The surface that this nanobody covers on L-rhamnose mutarotase from Leifsonia poae is mostly helical, with alanines set among polar and charged side chains and a phenylalanine on a neighboring strand. All structures and outcomes described here are computed predictions, and none has been tested experimentally.

Target sequence: MLLPMSADAQTRRVAFQLRVKPDRLDEYLDRHTAVWPEFLAEMEAAGVRNYSIFSRGDGVLFGYYECDDPAASQAQLTATDVDARWQAEMEEFFDRSQAGVEGFTDLVEVFNLDAQLSRARAEGFTG

Starting nanobody sequence: QVQLQESGGGLVQAGGSLRLSCAASRSDVFYRASNWYRQPPGMQRELVATIFYNNITSYADSVKGRFTISRDRARNTVYLQMNSLKPEDTGVYYCNAYVYDKKEGENYNYWGQGTQVTVSS

Numbering is sequential along each chain and follows no antibody scheme. Every swap is in the binder, and each variant is built on and compared with the baseline, the best design so far.

Predicted binding with S27E/R32S/N54V worsens sharply. In the baseline, binder Arg32 forms a salt bridge with target Asp83 and a hydrogen bond to the target's Thr78 backbone. Binder Asn54 rests against target Phe104, while binder Ser27 only grazes the surface. The variant cannot be placed reliably on the target. Losing the long, charged arginine is a plausible cause, though it is not tested alone.

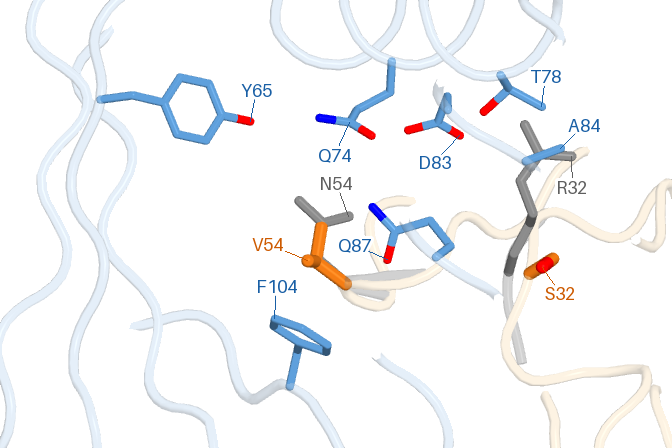
R32S and N54V are laid onto the baseline pose near target Thr78, Asp83 and Phe104, with old side chains gray, new ones orange and target residues blue. Dashes in these pictures mark polar contacts in a single prediction; the description keeps to bonds found in a majority of the models.

R32S/F52Y/Y53L renders the binder far less sticky toward the target in the prediction. Besides removing Arg32, it alters two CDR2 rings: Phe52, which lies on target Gln74, Ala75 and Thr78, and Tyr53, which meets target Gln87 and Phe104. No dependable binding mode emerges, and any of the swaps could be responsible.

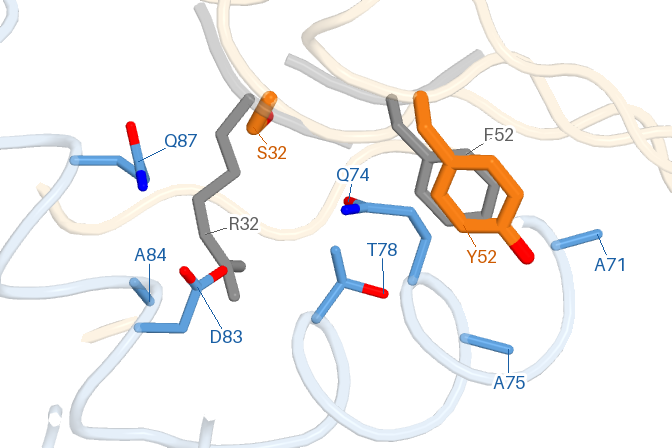
F52Y and R32S are shown with target Gln74, Ala75, Thr78 and Asp83.

Y31K is predicted to destabilize the complex greatly. Binder Tyr31, in CDR1, leans against target Gln87, Ala88 and Glu91. Lysine might seem a natural partner for that glutamate, yet the variant has no well-defined pose. A charged side chain may be poorly accommodated at this point in the loop.

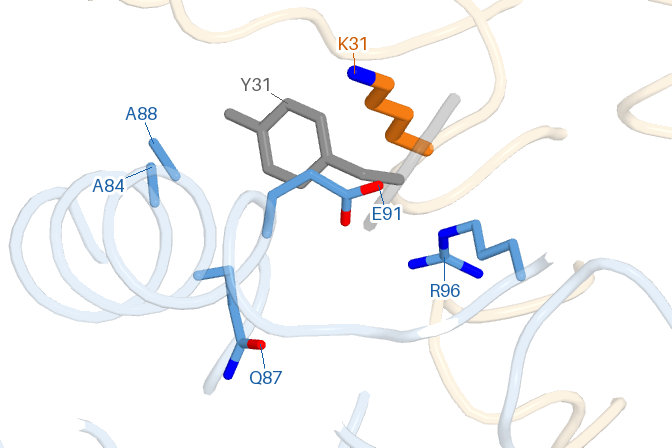
Y31K is shown with target Gln87, Ala88, Glu91 and Arg96.

Modelled binding with N55R/S58H/Y100I worsens markedly. Binder Asn55 hydrogen-bonds to the backbone of target Phe104, and binder Ser58 brushes target Ala71. In CDR3, Tyr100 covers target Ala84, Arg85 and Ala88. The variant's placement is uncertain, perhaps because arginine cannot reproduce the short polar link or isoleucine cannot replace the flat ring.

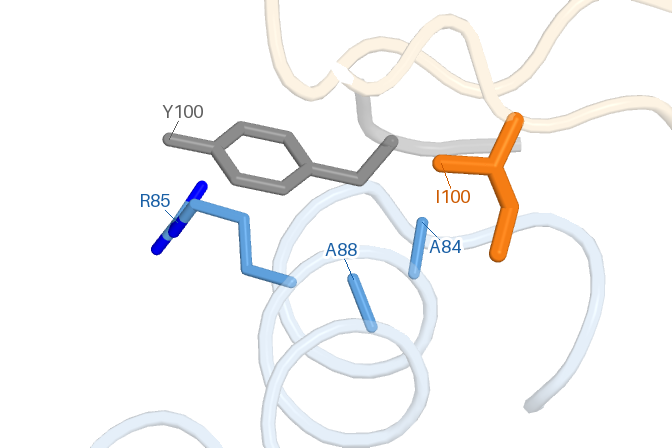
Y100I is shown with target Ala84, Arg85 and Ala88.

F52P is expected to make the binder much less sticky. This swap alone removes the ring lying across target Gln74, Ala75 and Thr78, and leaves no convincing pose. Proline offers less surface and restricts the backbone, so both packing and CDR2 shape may suffer.

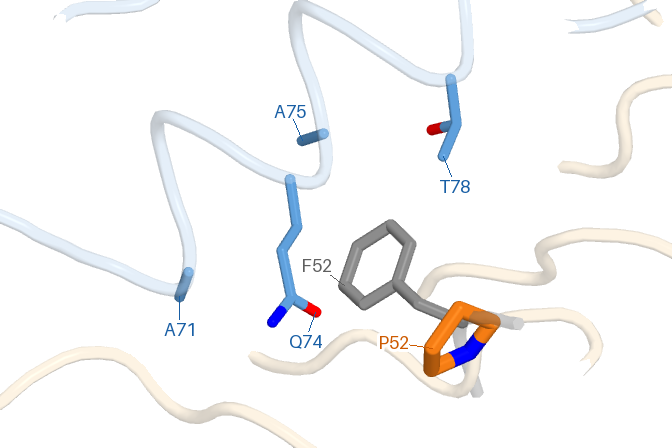
F52P is shown with target Ala71, Gln74, Ala75 and Thr78.

The computed outcome of S27I/F52I/Y100F is a strongly destabilized complex. The binder's peripheral Ser27 becomes hydrophobic, its Phe52 trades a ring for a branched chain, and its Tyr100 loses the hydroxyl. Without a reliable pose, the effects near target Thr78 and Ala84 cannot be separated.

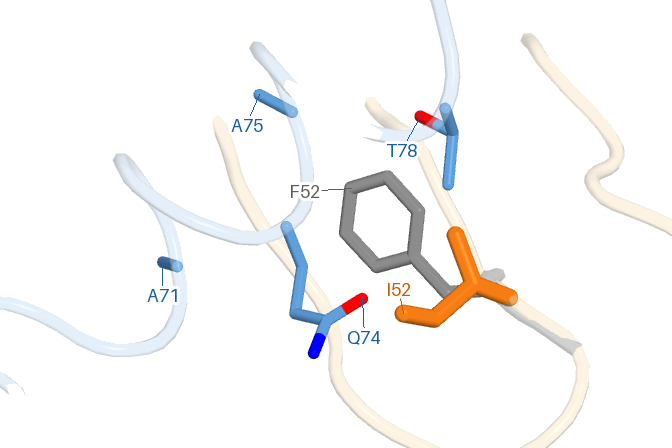
F52I is shown with target Ala71, Gln74, Ala75 and Thr78.

Predicted binding with Y53N/V99H/N107R worsens greatly. The binder gives up the Tyr53 ring against target Gln87 and Phe104. Its CDR3 also gains bulk at Val99, which skims target Ala84, and at Asn107, which meets target Asp81. Arginine could in principle pair with that aspartate, but no trustworthy pose supports the idea.

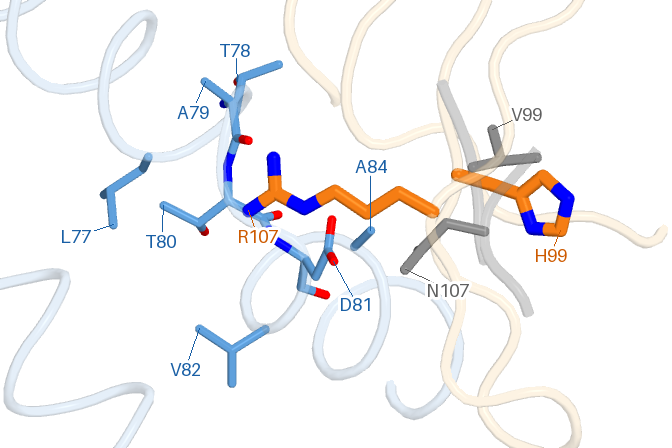
N107R and V99H are laid onto the baseline pose near target Thr78, Asp81 and Ala84.

F52Q leaves the modelled binder far less sticky. A flexible, polar amide replaces the ring over target Gln74, Ala75 and Thr78, and the binder no longer settles in a clear position. Together with the proline result, this suggests that the patch favors a broad, nonpolar face.

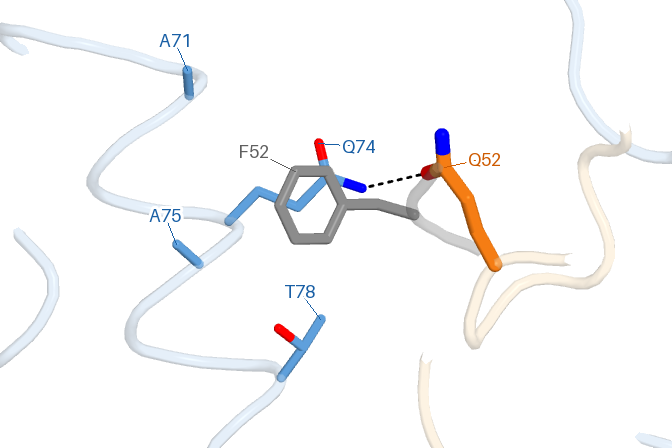
F52Q is shown with target Ala71, Gln74, Ala75 and Thr78.

Y98L is predicted to stabilize the complex and becomes the baseline. In CDR3, Tyr98 hydrogen-bonds to target Asp81, whereas leucine only grazes target Thr78. Elsewhere, hydrogen bonds appear from binder Tyr31 to the target's Gln87 backbone and from binder Asn54 to target Gln74, and binder Ile56 reaches target Pro70. Binder Tyr31 loses its packing with target Ala88, as does binder Arg32 with target Thr78 and Asp83. Leucine's own contact does not explain the gain; the smaller side chain may let the loops seat differently.

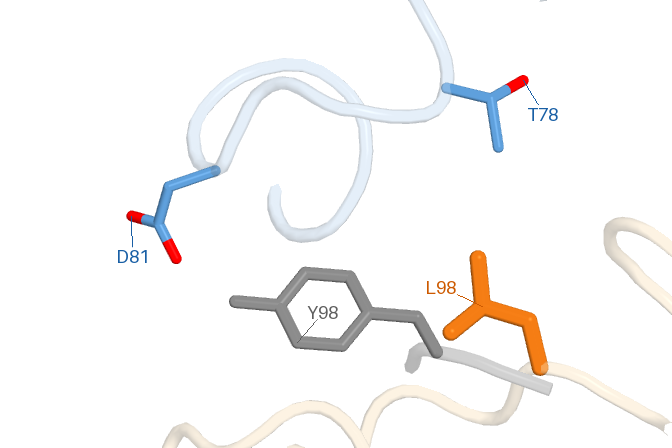
Y98L is shown with target Thr78 and Asp81.

Computed binding with F52Y/L98V/Y100H worsens sharply. The binder's new Tyr52 and His100 keep the same target neighbors as their predecessors, while its Val98 has no lasting contact. Binder Arg32 gains packing with target Gln87, and binder Lys102 a salt bridge with target Glu92, so the contacts do not account for the drop. More polar rings may suit these alanine-bearing patches less well.

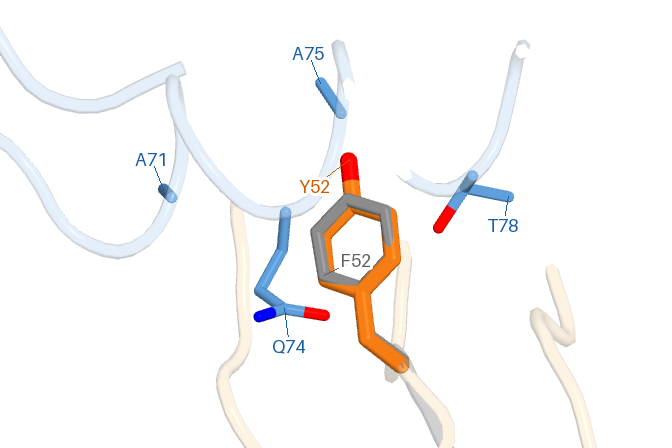
F52Y is shown with target Ala71, Gln74, Ala75 and Thr78.

D28E/R32N/Y53F is predicted to render the binder much less sticky. Binder Asn32 loses arginine's hydrogen bond to target Thr78 and its packing with target Ala84, and merely brushes target Gln87. Binder Glu28 brings a negative charge close to target Glu91, while binder Phe53 retains the tyrosine's packing. The lost anchor and the repulsion are likely causes, apparently outweighing new contacts from binder Asn54 and Lys102.

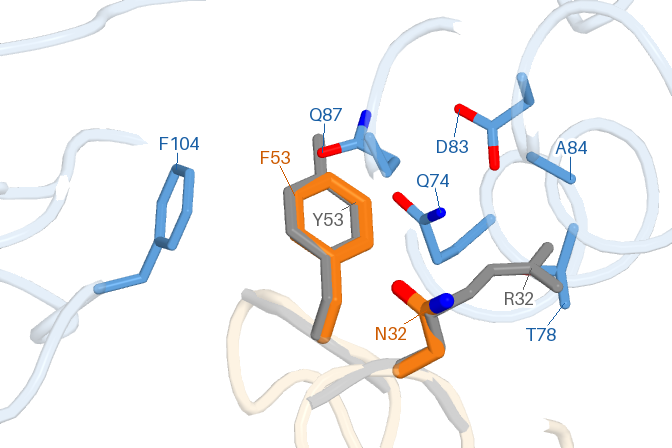
Y53F and R32N are shown with target Thr78, Ala84, Gln87 and Phe104.

S34M/L98Y/G105K strongly destabilizes the modelled complex. Binder Ser34 and Gly105 have no persistent contact with the target, and the variant yields no reliable pose. Restoring Tyr98 undoes the earlier favorable swap, which probably contributes, but the effects of the other two are unresolved.

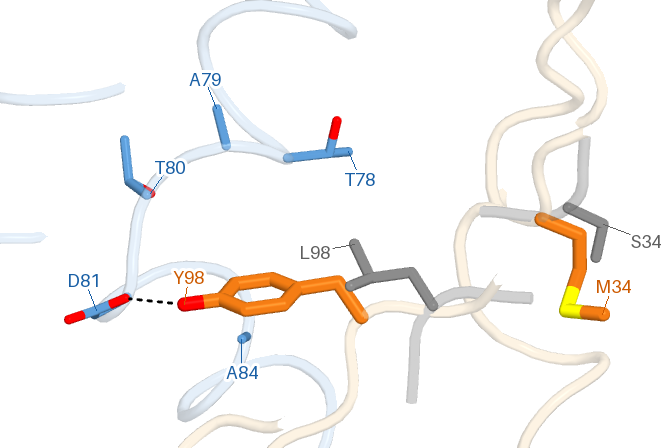
L98Y and S34M are shown with target Thr78, Asp81 and Ala84.

Expected binding with Y31N/Y53S/I56L worsens greatly. In the baseline, binder Tyr31 touches target Gln87, Glu91 and Phe94, binder Tyr53 touches target Gln74, Gln87 and Phe104, and binder Ile56 sits on target Pro70 and Ala71. The variant cannot be positioned with confidence. Replacing both rings with small polar groups may remove too much packing at once.

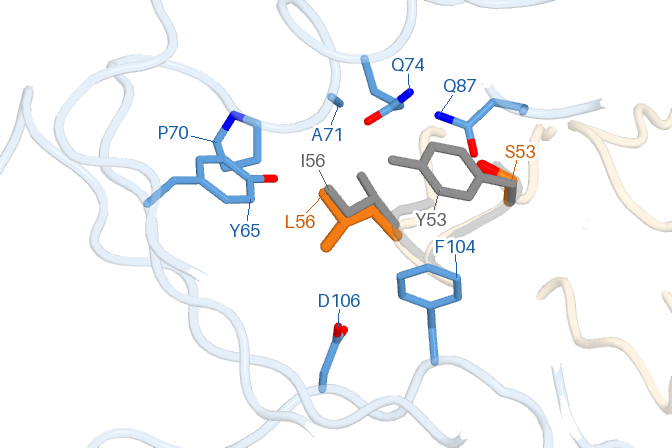
Y53S and I56L are laid onto the baseline pose near target Pro70, Ala71, Gln87 and Phe104.

Y31I/S34M/E106K renders the binder far stickier in the prediction, and all three swaps join Y98L in the baseline. None of the new side chains contacts the target steadily, so the interactions of binder Tyr31 disappear. Instead, the adjacent binder Phe30 now lies against target Gln87, Ala88 and Glu91. Binder Tyr53 loses contact with target Gln74, and binder Ile56 with target Pro70. A rearranged CDR1 that presents a different ring may explain the gain, but no single swap can be credited.

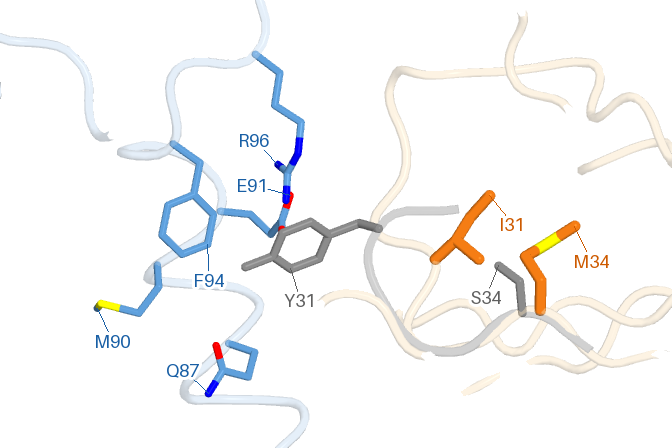
Y31I and S34M are shown with target Gln87, Glu91 and Phe94.

The predicted outcome of Y100D is a far less stable complex. Binder Tyr100 spans target Ala84, Arg85 and Ala88, whereas aspartate only skims the alanines and forms no salt bridge with the arginine. Binder Phe30 also loses contact with target Ala88. This patch seems to reward coverage more than a complementary charge.

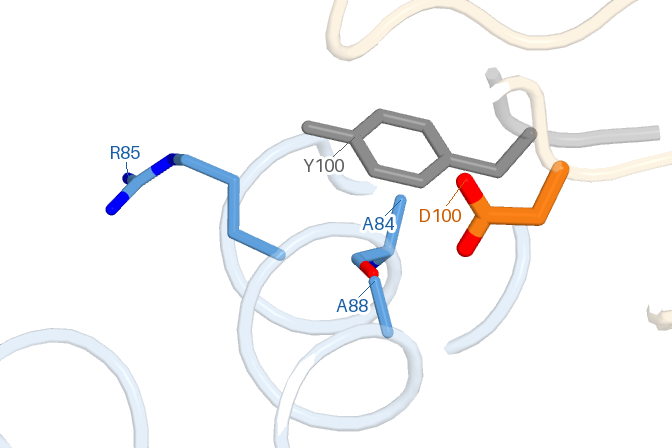
Y100D is shown with target Ala84, Arg85 and Ala88.

Modelled binding with F52M worsens markedly. Methionine keeps the contact with target Gln74 but loses those that phenylalanine makes with target Ala75 and Thr78. Hydrophobicity alone appears insufficient here, and the width and rigidity of the ring probably matter.

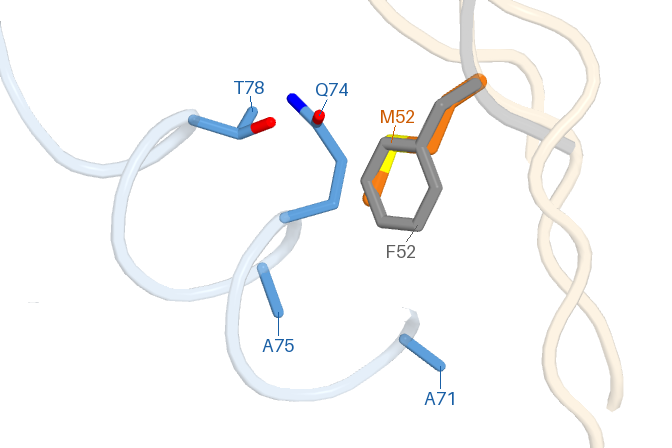
F52M is shown with target Ala71, Gln74, Ala75 and Thr78.

The best design overall carries Y31I/S34M/Y98L/E106K. It has a confidently modelled interface and is predicted to bind far better than the starting nanobody.

Final sequence: QVQLQESGGGLVQAGGSLRLSCAASRSDVFIRAMNWYRQPPGMQRELVATIFYNNITSYADSVKGRFTISRDRARNTVYLQMNSLKPEDTGVYYCNALVYDKKEGKNYNYWGQGTQVTVSS

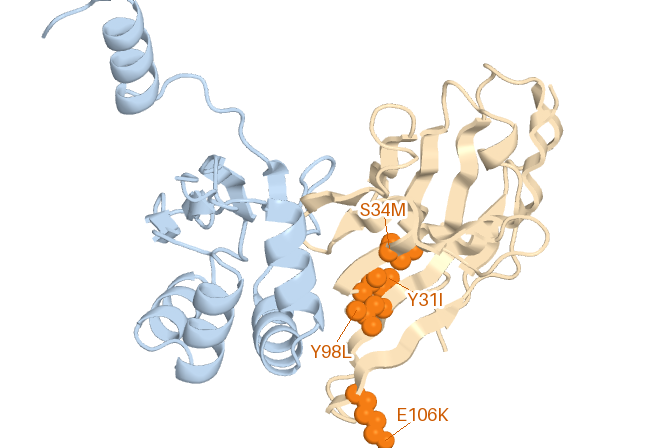
The whole final complex is shown with the target pale blue, the binder pale orange and the side chains of Y31I/S34M/Y98L/E106K as orange spheres.

The predictions favor a binder that lays aromatic rings on the target's helices: Phe52 on target Gln74, Ala75 and Thr78, Tyr100 on target Ala84, Arg85 and Ala88, and Phe30 on target Gln87, Ala88 and Glu91. Single swaps support the first two most directly.

Polar links complete the interface. The binder's long, positive Arg32 reaches target Asp83 and the Thr78 backbone, while binder Tyr53, Asn54 and Asn55 hydrogen-bond to target Gln87, Gln74 and the Phe104 backbone, respectively. These binder positions change only in combinations, so their individual worth is less certain. Binder Ile56 adds nonpolar packing at target Ala71, and framework Arg73 pairs with target Glu102, although it also lies near target Arg96.

The predictions also favor leucine over tyrosine at binder position 98, and Y31I/S34M/E106K as a set, apparently through indirect effects on the loops. They disfavor nonaromatic replacements for binder Phe52, aspartate at position 100, lysine at position 31, and the tested combinations that shorten Arg32 or remove the ring of Tyr53.